Designing a minibinder against Cryptosporidium prefoldin subunit 4

This site on Cryptosporidium prefoldin subunit 4 posed a mixed chemical problem: a strand offering backbone hydrogen bonds lay beside helices, with greasy side chains and charged ones close together. Structures and mutation effects alike came from computational prediction, and none was measured.

The target sequence was: MVDPSNTSDINMNYEDQKQINRFSSLLSRKVELKCELEKFKENLQTHCDALDEIALCMDPEGILIRFGESYYHVPEEEATERIEELKSQVESKIEEISGELSGIQQEMDKLKVDLYLKFGSNINLDE

The starting 65-residue minibinder was: SEEEEREAAELAERVLSALGAEDADVIMIRRPGNPPYELYVLPEEDGGEPSAKLSLEELRRALRQ

This is the structural model for those sequences.
Amino acid sequence: MVDPSNTSDINMNYEDQKQINRFSSLLSRKVELKCELEKFKENLQTHCDALDEIALCMDPEGILIRFGESYYHVPEEEATERIEELKSQVESKIEEISGELSGIQQEMDKLKVDLYLKFGSNINLDE
Amino acid sequence: SEEEEREAAELAERVLSALGAEDADVIMIRRPGNPPYELYVLPEEDGGEPSAKLSLEELRRALRQ
């Protein structure tokens, strides 16, 4: 039963509705970014696996890299340098997504506090 | 062998073309055993394709489908 001393919990004005809609939009974006983050973490693991395999390769002619549509034998050091460049780009993307997720969480937490203070148990903003 | 190396490169190019990932970086590594090569396909991040570890047999299988 709604607490009689808090009658505004049932009657949401336009600003309250905008805050709820904003929370919903942020939650949807958070779910999308978490999925994208998992994809990039998998890509990072693939780059790490490539580095491990290169380090285990004892054949000095056993590593090729693609340039254009052609494949060239390269020493281990050159292959490592190239993959580390690519790995750094994936790490930067992970940091970017993680930063955006942190900002979203902070805004969602603020909206939760504000809306729970106004409406209490009459609203559910659980994630 | 040099023939298997050439086959792996040719199959990789056909797979990249089929995926629309012609700008991908690829590292090809000879390993003992059969099949003798592992390929790491590392597409550009904005291309939308995931990075993948592929063997020569996996390349052959992909192109038969």

The binder's first strand paired with the target's strand, flanked by the binder's first helix and second strand. Below, mutated residues always belong to the binder, and their contact partners to the target.

Step 1 changed glutamate 13 to methionine and alanine 52 to isoleucine. Glu13, on the first helix, formed a salt bridge with Arg66 and a hydrogen bond with Tyr71, close to the like-charged Glu69. Ala52, on the third strand, grazed Thr46. This variant was predicted to bind far less tightly than the start. Met13 only rested against Arg66, so the lost polar bonds were the likelier cause.

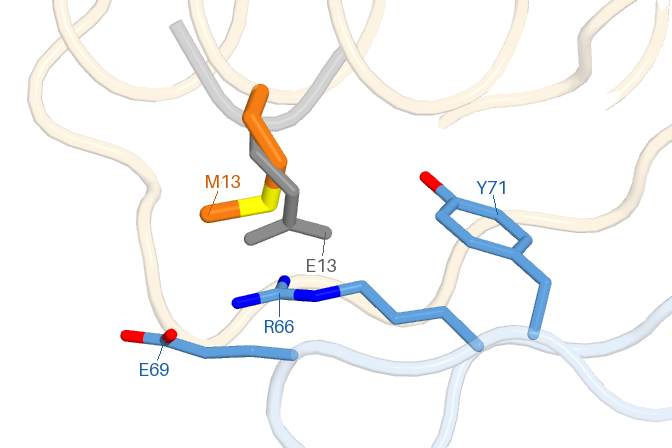
Glutamate 13 to methionine near Arg66, Glu69 and Tyr71, with the old side chain gray, the new one orange and target residues blue. Each close-up shows one of several predicted models, with close polar atoms joined by dashes; only those that persist from model to model count as bonds in the text.

Step 2 changed arginine 30 to glycine and leucine 42 to isoleucine. Arg30, on the first strand, paired with Asp59 and hydrogen-bonded to the backbones of Glu61 and Gly62. Leu42, on the second, touched His47 and Leu86. I'd call this pair a heavy loser for predicted binding. Ile42 kept both partners while Gly30 kept only the Gly62 backbone bond, which pointed to the missing arginine side chain.

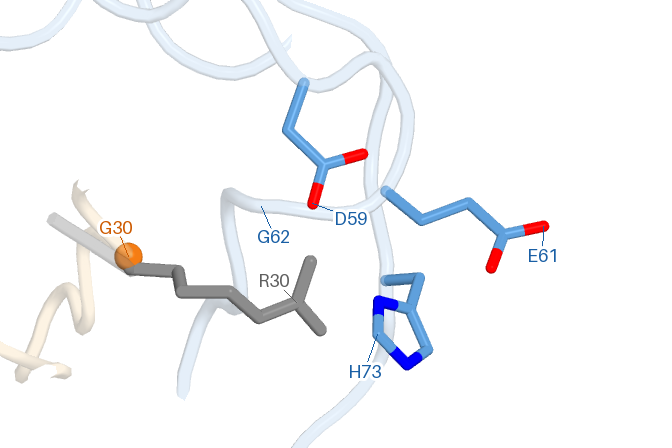
Arginine 30 to glycine near target Asp59, Glu61 and Gly62.

Step 3 changed alanine 12 to lysine and glutamate 13 to glycine. Ala12 just brushed Tyr71, beside Glu13's bridge to Arg66. The computed outcome was a large loss. The binder could not be placed reliably, leaving no contacts to interpret, though glycine both removes the charge and tends to destabilize helices.

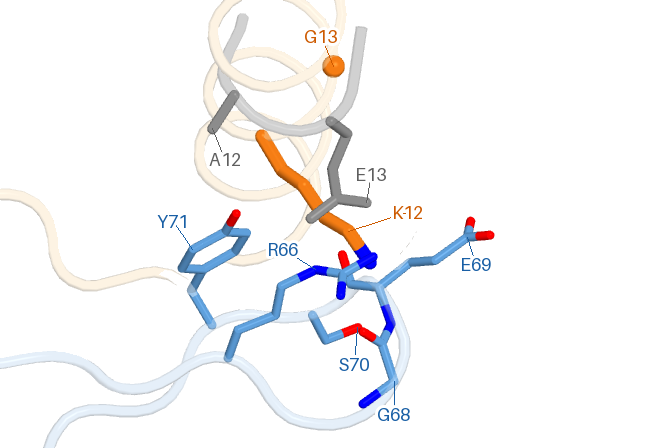
Alanine 12 to lysine and glutamate 13 to glycine, overlaid on the earlier pose near target Arg66 and Tyr71.

Step 4 changed serine 51 to alanine and alanine 52 to methionine. Ser51, in a loop, lay against Asn43 and Thr46 and bonded to Asn43 through its backbone, while Ala52 skimmed Thr46. This variant was predicted to bind more tightly and became the current lead, carrying both mutations forward. Its contacts were unchanged and did not explain the gain, although the serine hydroxyl appeared dispensable.

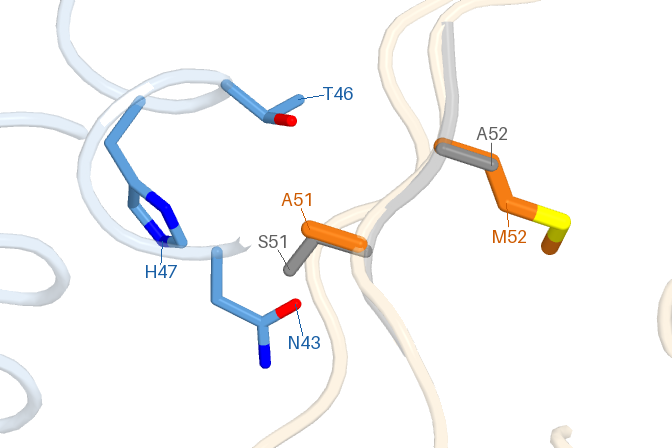
Serine 51 to alanine and alanine 52 to methionine near target Asn43 and Thr46.

Step 5 changed glutamate 13 to tyrosine and glutamate 22 to arginine. Both glutamates engaged Arg66, the loop residue Glu22 through its backbone. I'd call the combination a big loser for modelled binding against the current lead. Arg22 preserved the backbone bond, but Tyr13 found no stable partner and binder Leu16 left Arg66, suggesting that position 13 was the problem.

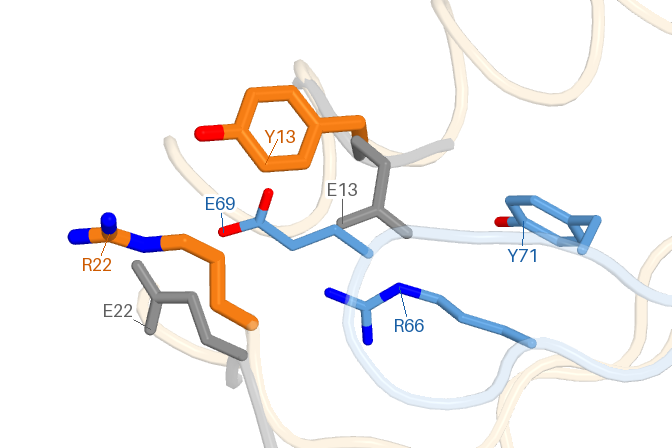
Glutamate 13 to tyrosine and glutamate 22 to arginine near target Arg66, Glu69 and Tyr71.

Step 6 changed aspartate 25 to glutamate and isoleucine 27 to valine, both on the first strand. Asp25 formed a salt bridge with Arg82 and touched Leu86, while Ile27 sat against Ile65 and Ile83. The predicted outcome was essentially no change, and neither mutation was kept. Glu25 retained the bridge and Val27 held Ile83 but lost Ile65, so these conservative swaps probably preserved what mattered.

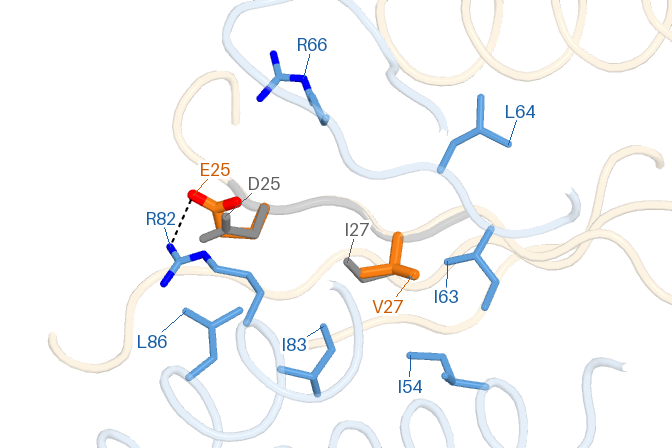
Aspartate 25 to glutamate and isoleucine 27 to valine near target Arg82, Ile83 and Leu86.

Step 7 changed glutamate 13 to tryptophan and proline 50 to serine. Glu13 linked Arg66 and Tyr71, whereas the loop's Pro50 hardly reached Asn43. This variant was expected to bind far less tightly than the current lead. Trp13 touched only Glu69 and Ser50 stayed peripheral. Aromatic bulk seemed a poor substitute for the carboxylate.

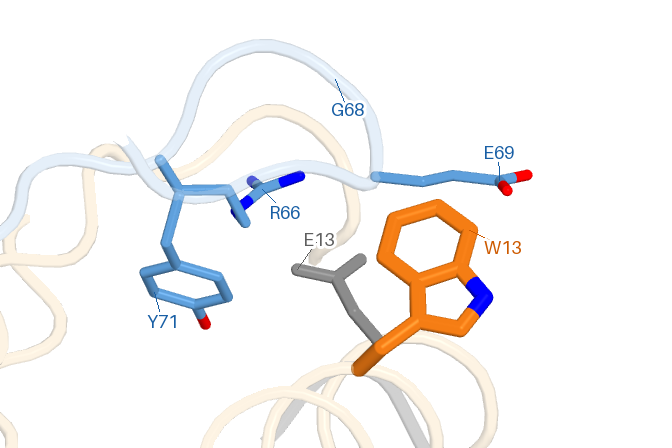
Glutamate 13 to tryptophan near target Arg66, Glu69 and Tyr71.

Step 8 changed glutamate 5 to glutamine and alanine 51 to glutamine. Glu5, on the first helix, touched Leu64 and hydrogen-bonded to His73, and Ala51 nestled against Asn43 and Thr46. I'd call these a heavy loser for predicted binding. Gln5 kept its contacts, but Gln51 lost Thr46 and the backbone bond to Asn43, perhaps because a longer side chain kept the loop from settling close.

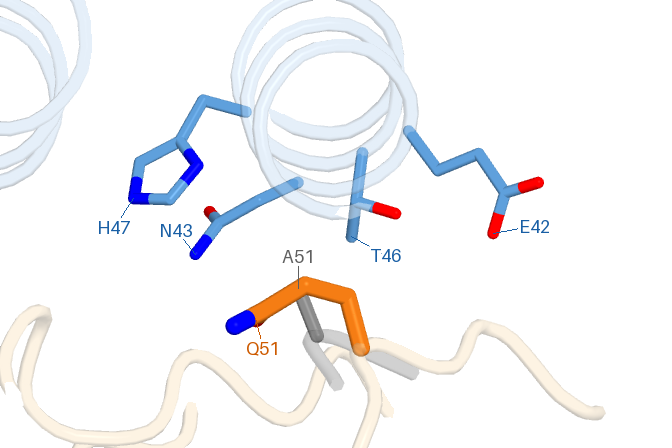
Alanine 51 to glutamine near target Asn43 and Thr46.

Step 9 changed glutamate 13 to histidine and tyrosine 40 to lysine. Glu13 held Arg66 and Tyr71, while Tyr40, on the second strand, covered Asp49, Ala50 and Glu53. The modelled outcome was a large loss. No trustworthy binding arrangement emerged, so the blame could not be divided between the two patches.

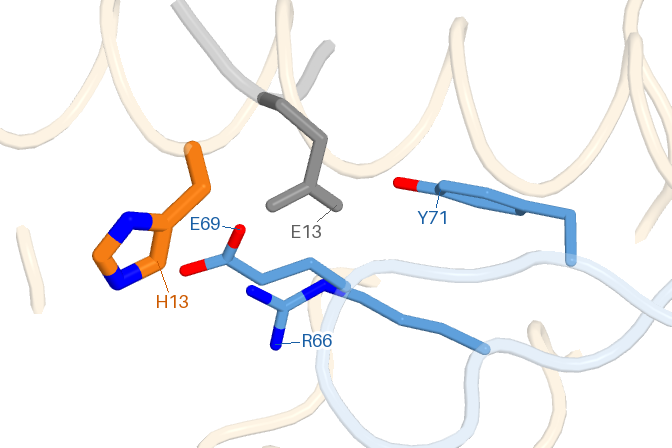
Glutamate 13 to histidine, overlaid on the earlier pose near target Arg66, Glu69 and Tyr71.

Step 10 changed arginine 30 to isoleucine and leucine 42 to isoleucine. Arg30 engaged Asp59 and Gly62, and Leu42 met His47 and Leu86. This variant was predicted to bind much less tightly. The binder shifted, with Ile30 only grazing Leu64, Ile42 touching His47 and Ile83, and binder Asp25 losing Arg82. Arg30 looked like an anchor, though both of its replacements came with Ile42, which could have contributed.

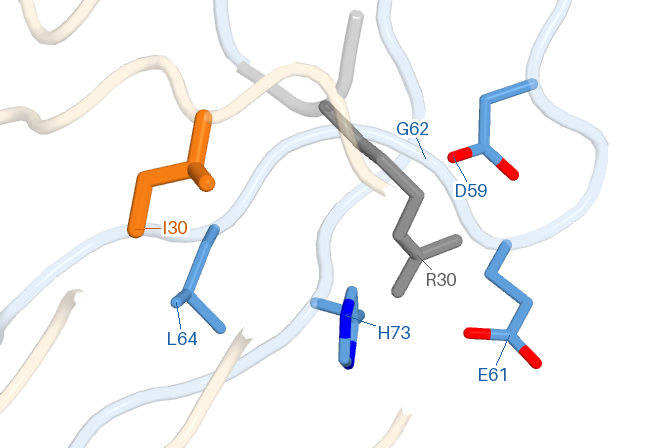
Arginine 30 to isoleucine near target Asp59, Gly62 and Leu64.

Step 11 changed methionine 28 to asparagine and glutamate 44 to alanine. Met28 leaned on Leu64 and paired with its backbone, while the loop's Glu44 had no consistent partner. I'd call this a major loser for computed binding. The binder's placement became uncertain, plausibly because polar asparagine suits neither a strand nor a leucine neighbor.

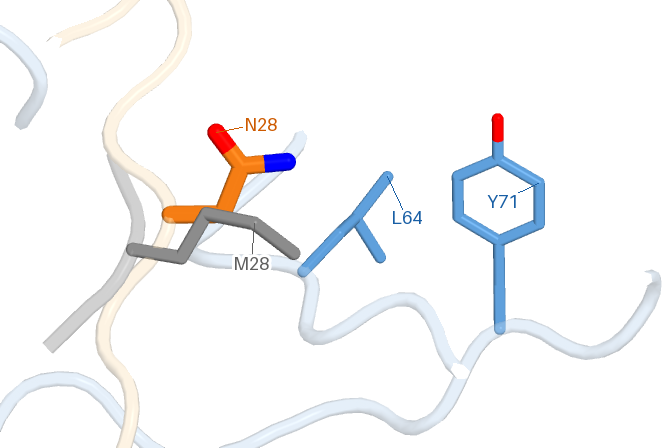
Methionine 28 to asparagine near target Leu64 and Tyr71.

Step 12 changed glutamate 13 to lysine and lysine 53 to serine. Glu13 complemented the charge of Arg66, and Lys53, on the third strand, brushed Thr46. The predicted outcome was a loss, though a smaller one than the earlier losses. Ser53 remained marginal and Lys13 made no lasting contact, even with Glu69. Pairing with Arg66 apparently mattered more than relieving repulsion from that nearby acid.

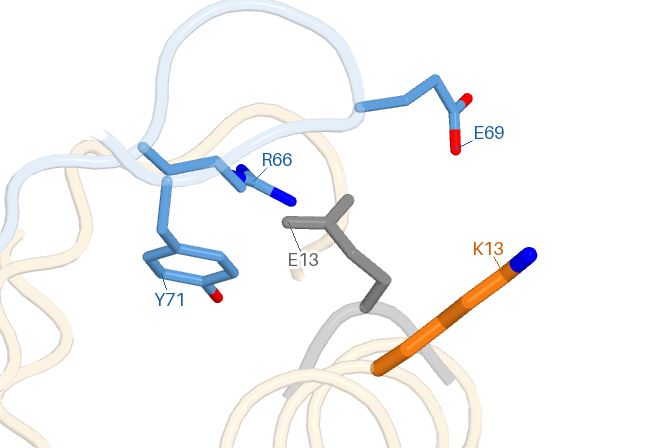
Glutamate 13 to lysine near target Arg66, Glu69 and Tyr71.

Step 13 changed aspartate 25 to tyrosine and tyrosine 40 to arginine. Asp25 met Arg82 and Leu86, and Tyr40 spanned Asp49, Ala50 and Glu53. This variant was predicted to bind about as tightly as the current lead and was not kept. Tyr25 traded the salt bridge for packing against Ile65, Arg82 and Leu86, while Arg40 touched only Ala50. A gain at one position may have offset a loss at the other.

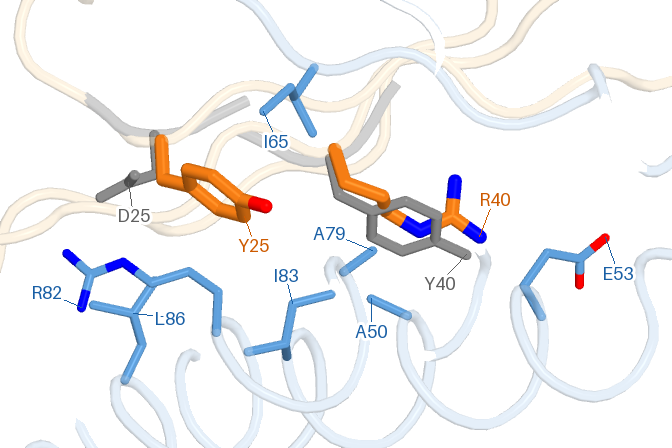
Aspartate 25 to tyrosine and tyrosine 40 to arginine near target Ala50, Ile65, Arg82 and Leu86.

Step 14 changed aspartate 25 to serine and alanine 51 to lysine. Asp25 bridged to Arg82, and Ala51 bonded to Asn43 through its backbone. I'd call the pair a big loser for expected binding. Ser25 scarcely reached the target, and Lys51 touched Glu42 and Thr46 but lost Asn43. Either could have hurt, since serine gave up the bridge without adding packing and lysine may have crowded the loop.

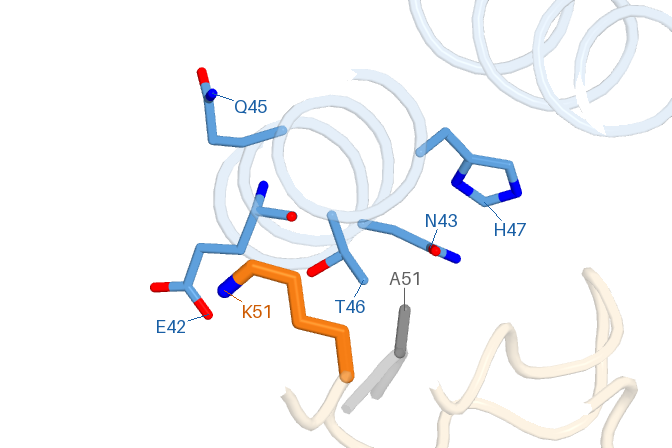
Alanine 51 to lysine near target Glu42, Asn43 and Thr46.

Step 15 changed isoleucine 27 to leucine and arginine 31 to glutamine. Ile27 contacted Ile65 and Ile83, and the loop's Arg31 formed a salt bridge with Glu53. The computed outcome was no real change, so the current lead stayed. Leu27 reached Ala50, Ile54 and Ile83, and Gln31 hydrogen-bonded to Glu53, each apparently a fair exchange.

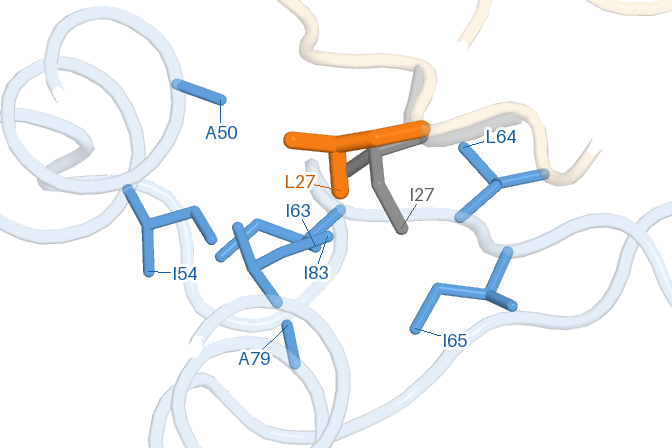
Isoleucine 27 to leucine near target Ala50, Ile54, Ile65 and Ile83.

Step 16 changed aspartate 25 to leucine and tyrosine 40 to phenylalanine. Asp25 paired with Arg82 beside Leu86, and Tyr40 lay across Asp49, Ala50 and Glu53. This variant was predicted to bind more tightly and became the current lead. Leu25 fitted against Ile65, Arg82, Ile83 and Leu86, while Phe40 kept the ring's contacts and added Thr46. Better hydrophobic packing probably outweighed losing the salt bridge and the backbone bonds from binder Glu22 and Ala24 to Arg66, but neither mutation was tested alone.

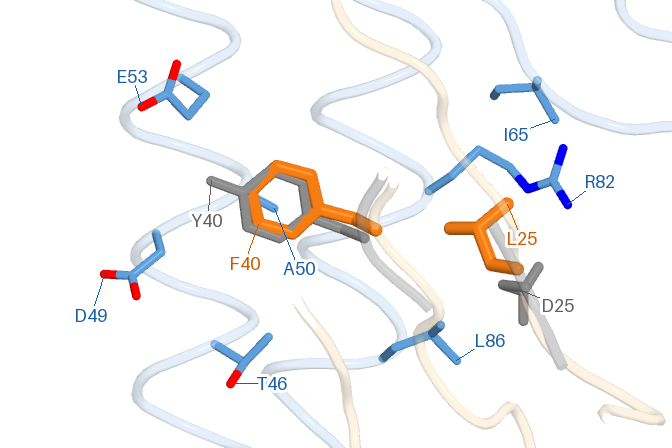
Aspartate 25 to leucine and tyrosine 40 to phenylalanine near target Thr46, Ala50, Ile65, Arg82 and Leu86.

That design, carrying Leu25, Phe40, Ala51 and Met52, was the best overall. Its interface was confidently modelled, and its predicted binding was far better than the start's.

Its sequence was: SEEEEREAAELAERVLSALGAEDALVIMIRRPGNPPYELFVLPEEDGGEPAMKLSLEELRRALRQ

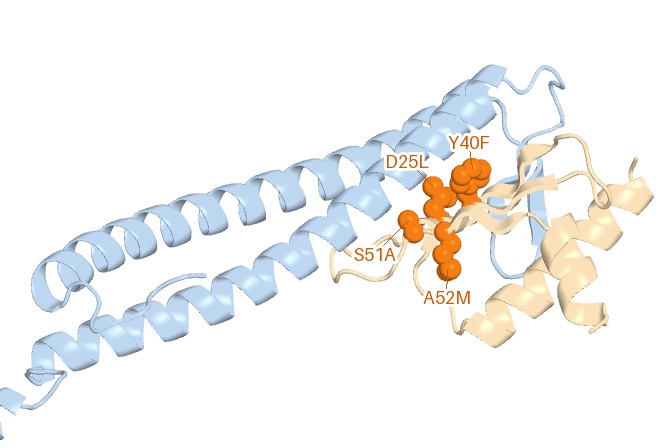
The final complex, with the target pale blue, the binder pale orange and side chains differing from the start as orange spheres.

For this target, the predictions favored a binder strand whose residues 26, 28 and 30 paired with the backbones of target Arg66, Leu64 and Gly62. Around it they favored glutamate at 13 for Arg66 and Tyr71, arginine at 30 for Asp59, and methionine at 28 against Leu64. Facing the target's helices, they favored aliphatic side chains at binder positions 25, 27, 29 and 42, an aromatic ring at 40 and a small residue at 51, although Ile29 was never varied. Since mutations always came in pairs, these assignments remained inferences. The changes to avoid appeared to be replacing binder Glu13 or Arg30, putting asparagine at 28, lengthening residue 51, and giving up the salt bridge at 25 without gaining packing in return.